Recognition of a DUF4314 protein by an antibody Fv

The target, a DUF4314 domain-containing protein from the Parcubacteria group: MPTFLSDVPWEKLRVGQKVRSVLGNIGIITKLFMDRGEPTIEIRWEGIEHSSVIYHYWGEHIIFEEKL

The starting antibody Fv: VH: QVQLQQSGAELMKPGASVKISCKATGYTFTKYHMAWVKQRPGHGLEWIGEINPKNGAANYNEKFKGKATFTADTSSNTAYMQLSSLTSEDSAVYYCARNNKRQSGYAYWGQGTTLTVSS VL: DIQMTQTTSSLSASLGDRVTISCRASQDIIGELNWYQQKPDGTVKLLIYYAAFLQSGVPSRFSGSGSGTDYSLTISNLEQEDIATYFCQQDFTTTWTFGGGTKLEIK

Co-folded model of the target and the binder:
């Protein structure tokens, strides 16, 4: 069963953990920080020059690829 | 059936403040963020920001900091946007919008609230 | 911020035509792009998410394509009800941005 990134408790997320987009892109969490009180995640995607920056709660469309 | 029902049109004078509401039905209000979008005639759509109704945290487009303030009332399932220090540039249609489940995009939009600011 | 550009602001086509509307991002957004239809009465509807996935209830004559910085919405077999303005929007970052819109008219 896939686990969505938004369903992983914030305190269990770590830099270096793998994620996958619903389009199949493979990514790595590169930064975890608070943006004006909101838990925020930076993801570097394989083969892609720029990283995405999303709120943790927006992770309903990003699959967490690690064991909890 | 997800529905977002916005408050009615507003006619305001420069310098005033206005509060636009967005009542949500058909889903669990606290599970999804609510976004606000501005549309002036001929200017397309501008994202104002969003609020997490569960904890009240808000993220604003830098352009709208100090202009817009978001709140949410979980007892009435209603999101609010207050616009302060109104000018003619604030005359627009304002929408609330909510994300899809487990997808991206905003599948659910309110009907829009027209704000007219005139001297 | 990521800028979304729709260089064609308006476009006329005939019923039954195949129409393509373009959108360009200021950086690679890996398909994190959505398309919306706004009818003349102001009603807004999501058409396409993740560049190419059709939203439930949207006719199959709508399709999306693209990658990297360049994306397209295609409407095949144009119908009268397709009179609308079409917007692209990115959600690659925490700040949404929209394209300027492309108004489609049926001649």
């Amino acid at each position: 069963m896939p686990t969505f990134l938004s369903d992983v408790p914030w305190e269990k997320l770590r830099v270096g953990q793998k994620v996958r987009s619903v389009l199949g892109n493979i990514g790595i969490i590169t930064k975890l920080f608070m943006d004006r009180g909101e838990p925020t995640i930076e993801i570097r995607w394989e083969g892609i020059e720029h990283s995405s920056v999303i709120y943790h709660y927006w992770g309903e469309h990003i699959i967490f690829e690690e064991k909890l | 059936q997800v529905q977002l029902q916005q408050s009615g049109a507003e006619l305001m004078k420069p310098g005033a403040s206005v509060k636009i509401s967005c009542k949500a039905t058909g889903y669990t209000f606290t599970k999804y963020h609510m976004a606000w979008v501005k549309q002036r005639p001929g200017h397309g759509l501008e994202w104002i920001g969003e609020i997490n109704p569960k904890n009240g945290a808000a993220n604003y487009n830098e352009k709208f900091k100090g202009k817009a303030t978001f709140t949410a009332d979980t007892s009435s399932n209603t999101a609010y946007m207050q616009l302060s220090s109104l000018t003619s540039e604030d005359s627009a249609v304002y929408y609330c919008a909510r994300n899809n489940k487990r997808q991206s995009g905003y599948a659910y939009w309110g009907q829009g609230t027209t704000l007219t600011v005139s001297s | 911020d990521i800028q979304m550009t729709q260089t064609t602001s308006s476009l006329s086509a005939s019923l039954g035509d195949r129409v393509t509307i373009s959108c360009r991002a200021s950086q690679d957004i890996i398909g994190e792009l959505n398309w919306y239809q706004q009818k003349p009465d102001g009603t807004v509807k999501l058409l396409i998410y993740y560049a190419a996935f059709l939203q439930s209830g949207v006719p199959s004559r709508f399709s999306g394509s693209g990658s990297g910085t360049d994306y397209s919405l295609t409407i095949s077999n144009l119908e009268q009800e397709d009179i609308a303005t079409y917007f692209c929007q990115q959600d690659f970052t925490t700040t949404w941005t929209f394209g300027g819109g492309t108004k489609l008219e049926i001649k």

Antibody residues carry H: or L: for the heavy or light chain and are numbered sequentially along each. Residues without a prefix, such as the histidine H61, belong to the target. All structures and binding effects here are computed, and none has been measured.

The site centres on a strand running from S52 to Y55, where V53 pairs backbone to backbone with L:T94 of CDR-L3. L:F92 and L:I30 cover a patch around W45, while L:Y50 of CDR-L2 lies against V22, L23 and H61. The heavy chain meets the aromatic rings of Y55, Y57 and W58, and H:R102 forms a salt bridge with D7. Each candidate is made from the current lead and compared with it, beginning with the starting Fv.

1. H:S104→P/L:T93→S/L:T95→P alters both CDR3 loops. L:T93 only grazes V53 and W58, and the other two residues have no lasting contact. The candidate is predicted to bind more tightly and becomes the current lead. H:P104 rests on H61, and L:S93 touches S52 and hydrogen-bonds to the V53 backbone. L:P95 stays clear of the target, though proline may stiffen its loop. The mutations arrive together, so none can claim the gain.

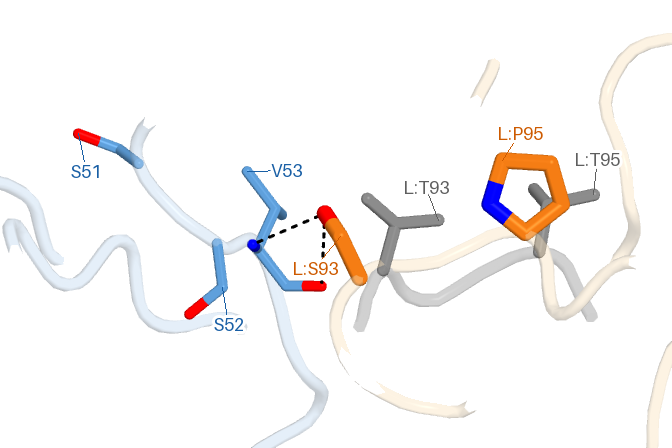
L:T93→S/L:T95→P beside S51, S52 and V53, with old side chains in gray, new ones in orange and target residues in blue. Each close-up shows one of several predicted models, with close polar atoms joined by dashes; the text follows the consensus of the predictions, so the two can differ.

2. L:S93→A removes the hydroxyl from the CDR-L3 residue that meets S52 and bonds to the V53 backbone. Predicted affinity decreases, and serine stays. Alanine leans on V53 without the hydrogen bond, while packing elsewhere is both gained and lost. A methyl group probably cannot replace a polar partner for the exposed edge of a strand.

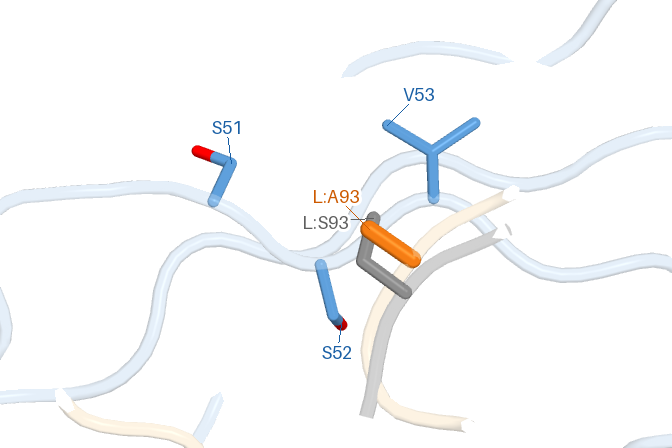
L:S93→A with S51, S52 and V53.

3. L:W96→P exchanges a large CDR-L3 ring, which lies against W58, for a compact one. The mutation is predicted to be helpful and is carried forward. Proline also lies against W58, so the contacts alone do not explain the gain. Its constrained backbone may steady the loop, or its smaller size may relieve crowding.

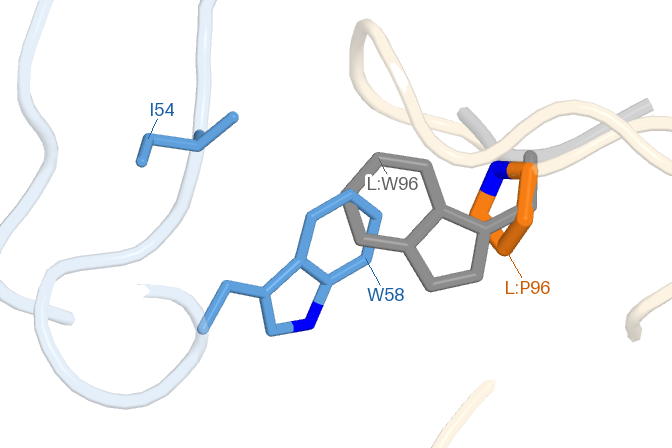
L:W96→P beside I54 and W58.

4. L:I30→V trims one carbon from a CDR-L1 side chain touching N25, W45 and I48. This candidate is predicted to bind much more weakly and is set aside. Valine keeps N25 and I48 but, in this setting, falls short of W45. Lost nonpolar cover for that ring is a plausible cause.

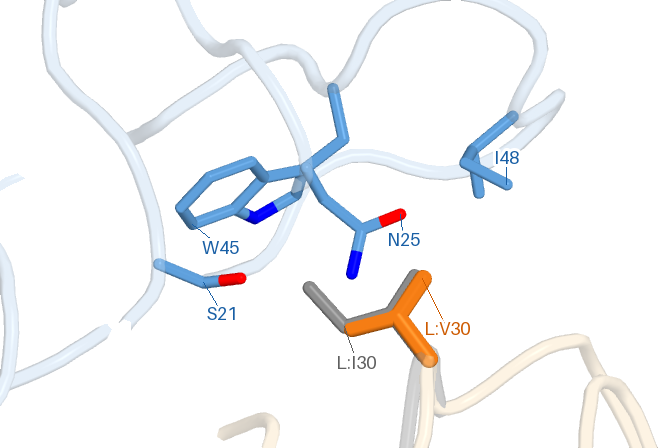
L:I30→V among S21, N25, W45 and I48.

5. In H:Q103→L/L:S93→Y/L:P96→M, the outgoing CDR-H3 glutamine brushes H61, the serine holds S52 and V53, and the proline meets W58. Predicted affinity decreases sharply, leaving the current lead in place. The antibody shifts on the target. H:L103 reaches E60, but L:Y93 and L:M96 make only glancing contacts. Hydrogen bonds vanish from L:93 to V53 and from H:E50 to Y57 and W58, suggesting that the bulkier CDR-L3 disturbs the fit of both chains.

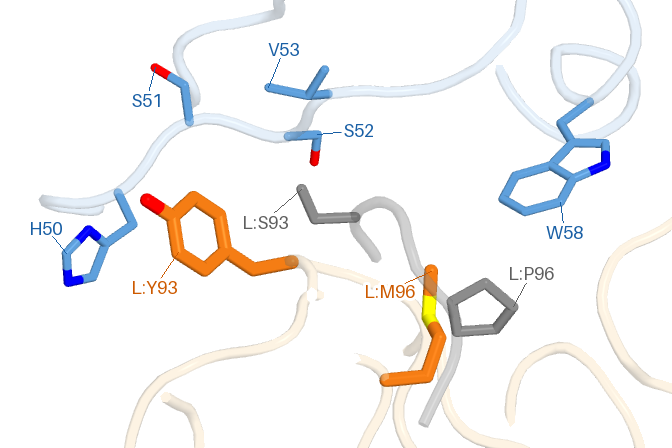
L:S93→Y/L:P96→M with H50, S51, S52, V53 and W58.

6. L:A52→I enlarges a CDR-L2 residue that has no regular partner on the target. The change is predicted to be harmful and is not adopted. Isoleucine just skims L23, and the contacts offer no clear reason for the loss.

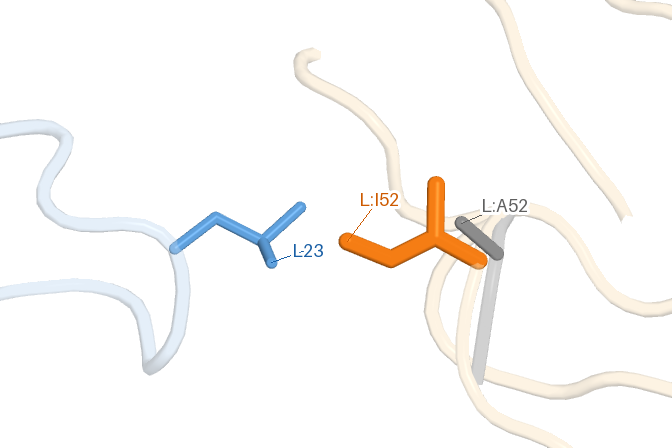
L:A52→I near L23.

7. H:P104→A/L:I30→E/L:Y50→E replaces the proline on H61, the isoleucine on N25, W45 and I48, and the tyrosine that covers V22 and L23 and bonds to H61. The combination is predicted to be very harmful and is dropped. No reliable binding arrangement emerges, so new contacts cannot be assigned. Placing carboxylates against largely nonpolar patches is probably costly, because they must shed water for little return.

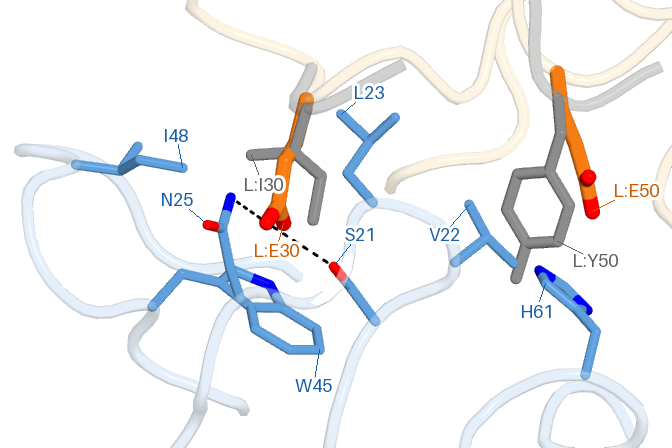
L:I30→E/L:Y50→E with V22, L23, N25, W45, I48 and H61.

8. L:F92→I puts a branched chain in place of the CDR-L3 ring that sits against W45, S51 and S52. The result is predicted to bind more weakly, so phenylalanine remains. Isoleucine keeps W45 and S52 and adds a backbone hydrogen bond to S52, but loses S51. A flat ring seems to fit this surface better.

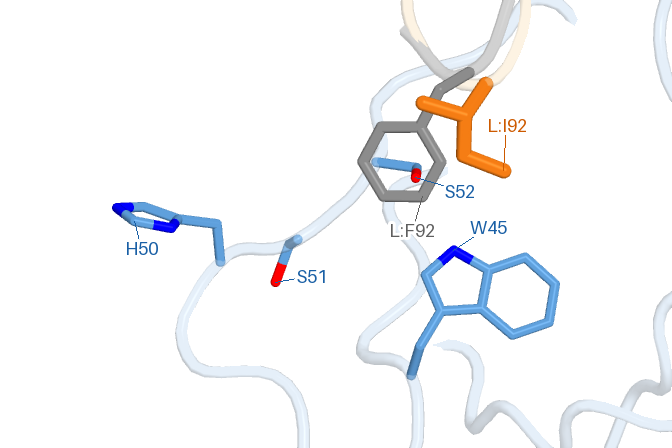
L:F92→I beside W45, H50, S51 and S52.

9. H:P104→W/L:T94→S/L:P96→V changes the prolines on H61 and W58, along with the threonine that pairs with V53 and contacts V53, Y55 and W58. Predicted affinity decreases, and the current lead stands. H:W104 and L:V96 keep their predecessors' partners. L:S94 retains the backbone pairing and gains a hydrogen bond to Y55, but loses its packing against V53. That loss, or looser loops without the prolines, may be responsible.

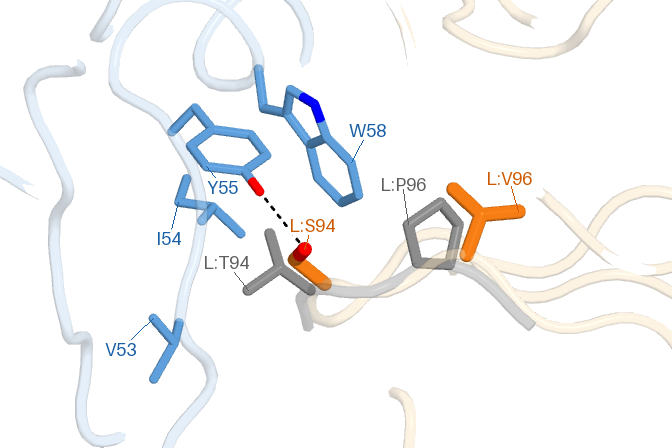
L:T94→S/L:P96→V with V53, I54, Y55 and W58.

10. L:S93→G removes the side chain that engages S52 and the V53 backbone. This mutation is predicted to be strongly harmful and is rejected. Glycine only brushes V53, I54 and W58, and H:R102 loses its backbone hydrogen bond to E60. Extra loop flexibility may compound the missing bond to V53.

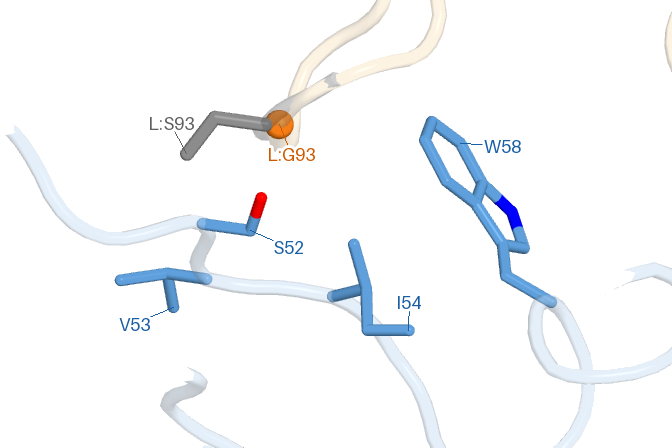
L:S93→G near S52, V53, I54 and W58.

11. L:Y50→W widens the CDR-L2 ring that covers V22, L23 and H61 and hydrogen-bonds to the side chain and backbone of H61. Predicted affinity is essentially unchanged, and the current lead keeps tyrosine. Tryptophan covers the same residues without those bonds, which suggests that packing can sustain this position.

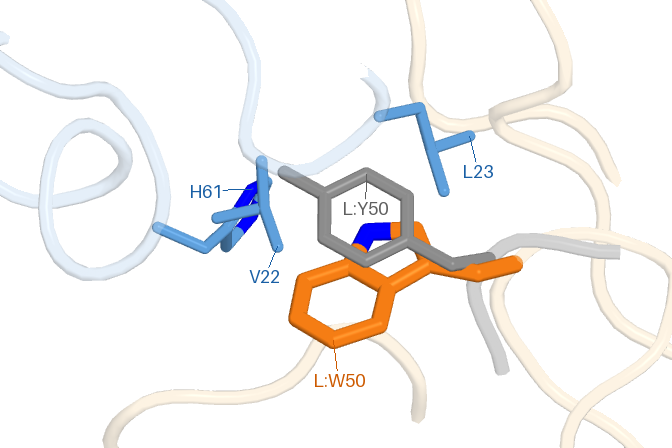
L:Y50→W against V22, L23 and H61.

12. L:S93→A returns, now with L:P96 in the loop, again replacing the serine that meets S52 and bonds to V53. The candidate is predicted to bind far more weakly and is discarded. Alanine makes only faint contact with S52, V53 and W58. L:T94 gains a hydrogen bond to the V53 backbone, but this apparently does not make up for the serine's.

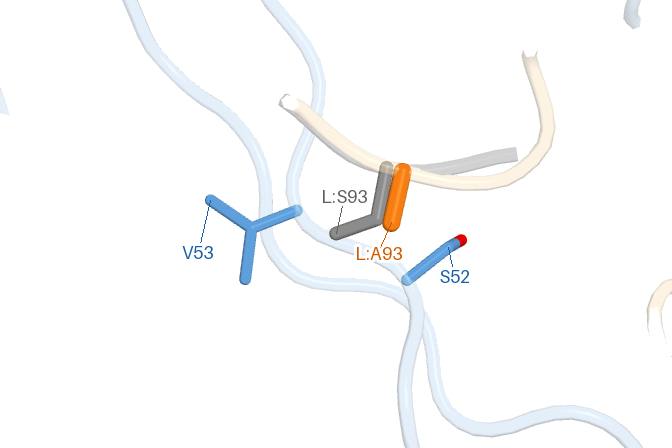
L:S93→A beside S52 and V53.

13. L:S93→L brings a larger, nonpolar side chain to the same contact with S52 and V53. Predicted affinity decreases steeply, and serine is retained. The antibody cannot be placed on the target with confidence. Leucine has no hydroxyl to offer the strand and may also crowd it.

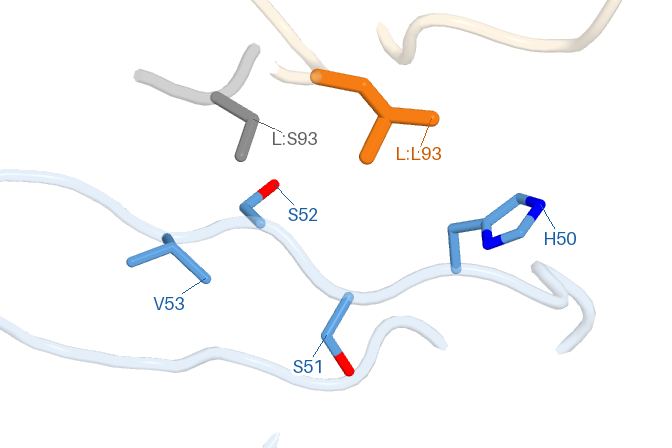
L:S93→L with H50, S51, S52 and V53.

14. L:E32→F swaps an acidic CDR-L1 residue, in light contact with S21 and H61, for an aromatic one. Predicted affinity increases, making this the current lead. The ring settles against S21 and W45, while L:F92 gains I48 and a backbone hydrogen bond to S52, and L:S93 loses its packing on S52. The likely benefit is nonpolar cover for W45 in place of a poorly engaged charge.

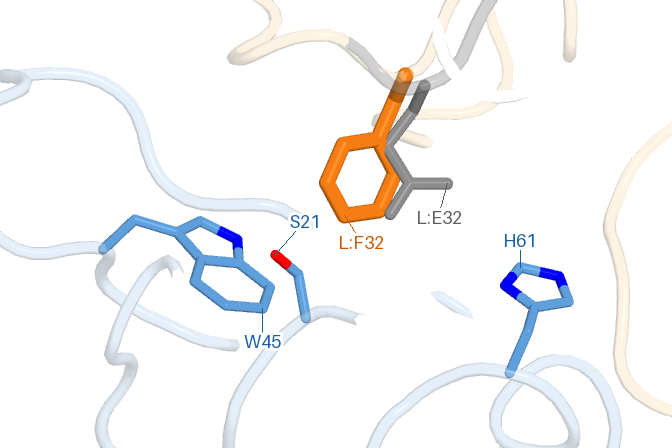
L:E32→F among S21, W45 and H61.

15. L:Y50→S/L:F92→W/L:S93→N/L:T94→A replaces the tyrosine on V22, L23 and H61 and the CDR-L3 stretch that spans W45, I48, S51 to V53, Y55 and W58. The set is predicted to be severely harmful and is not kept. L:W92 preserves its packing and L:N93 still bonds to V53. However, L:S50 scarcely reaches its partners, and L:A94 loses both W58 and the backbone pairing with V53. These losses are plausible causes, though they cannot be separated.

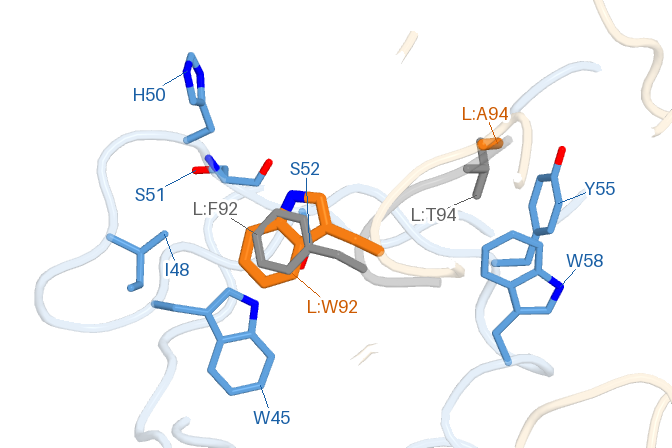
L:F92→W/L:T94→A with W45, I48, S51, S52, Y55 and W58.

16. In H:N99→R/L:I30→V/L:A52→I/L:D91→S, the old isoleucine touches N25, W45 and I48, the CDR-L3 aspartate grazes W58, and the other two lack stable contacts. The candidate is predicted to bind more tightly and takes over as the current lead. H:R99, in CDR-H3, lies against Y57 and W58, as arginine often does with aromatic rings. L:I52 now meets L23, L:V30 reaches W45 as well as N25 and I48, and L:S91 remains marginal. L:I30→V and L:A52→I are each predicted to be harmful alone in an earlier lead, so either the new surroundings, including L:F32, suit them or the other mutations outweigh their cost.

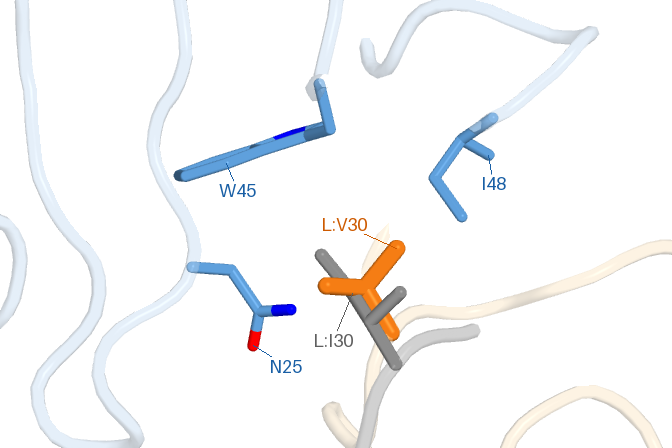
L:I30→V beside N25, W45 and I48.

17. L:Y50→R puts a positive charge where tyrosine rests on V22 and H61 and hydrogen-bonds to the latter. The exchange is predicted to be harmless but brings no gain, so tyrosine stays. Arginine lies along L23 and H61 without those bonds. Its long chain and flat tip appear to supply enough surface to stand in for a ring.

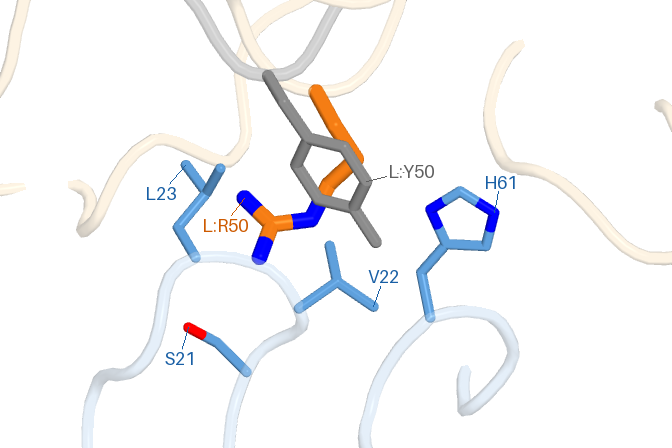
L:Y50→R with S21, V22, L23 and H61.

18. L:S93→V places a branched, nonpolar residue where serine bonds to the V53 backbone. This candidate is predicted to bind more weakly, and the current lead is unchanged. Valine touches S52, and L:F92 gains a backbone pairing with V53. The serine's hydrogen bond is gone, however, and probably counts for more.

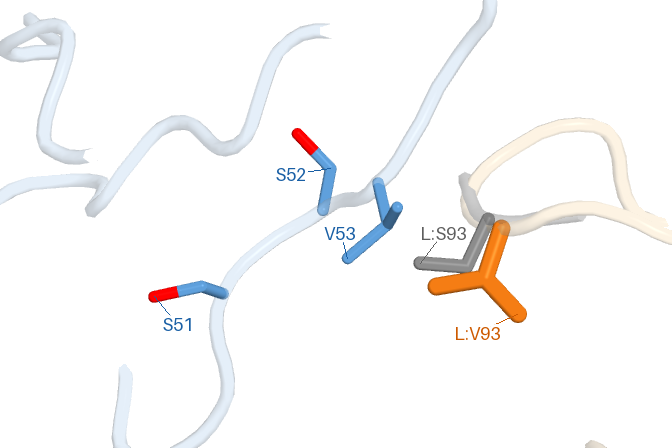
L:S93→V near S51, S52 and V53.

The best design overall is candidate 16: VH: QVQLQQSGAELMKPGASVKISCKATGYTFTKYHMAWVKQRPGHGLEWIGEINPKNGAANYNEKFKGKATFTADTSSNTAYMQLSSLTSEDSAVYYCARRNKRQPGYAYWGQGTTLTVSS VL: DIQMTQTTSSLSASLGDRVTISCRASQDIVGFLNWYQQKPDGTVKLLIYYAIFLQSGVPSRFSGSGSGTDYSLTISNLEQEDIATYFCQQSFSTPPTFGGGTKLEIK

It carries H:N99→R/H:S104→P in the heavy chain and L:I30→V/L:E32→F/L:A52→I/L:D91→S/L:T93→S/L:T95→P/L:W96→P in the light. It is predicted to bind much more tightly than the starting Fv, and its interface is modelled with confidence.

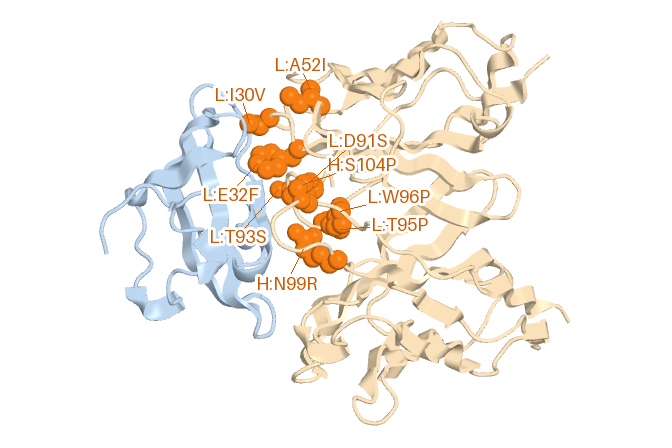
The final complex, with the target in pale blue, the antibody in pale orange and side chains that differ from the start as orange spheres.

The predictions favor a binder whose CDR-L3 hydrogen-bonds to the target strand at V53, through the backbone of L:T94 and a small polar serine at L:93. Around W45 they favor nonpolar cover, with phenylalanine at L:32 and L:92 and an aliphatic residue at L:30 that reaches the ring. Beside W58, proline is preferred to tryptophan at L:96. L:50 is more tolerant, accepting tyrosine, tryptophan or arginine against H61.

In the heavy chain, the favored design sets H:R99 on Y57 and W58 and H:P104 on H61, although neither is tested alone. Its modelled interface also has hydrogen bonds from H:E50 and H:N59, and salt bridges from H:E62 to R36, H:K101 to E60 and H:R102 to D7.

Combined mutations suggest avoiding acidic residues at L:30 and L:50, and very small ones at L:50 and L:94. Single mutations give firmer predicted warnings: avoid pulling L:30 away from W45, trading the L:92 ring for a branched chain, or putting glycine or a nonpolar residue at L:93.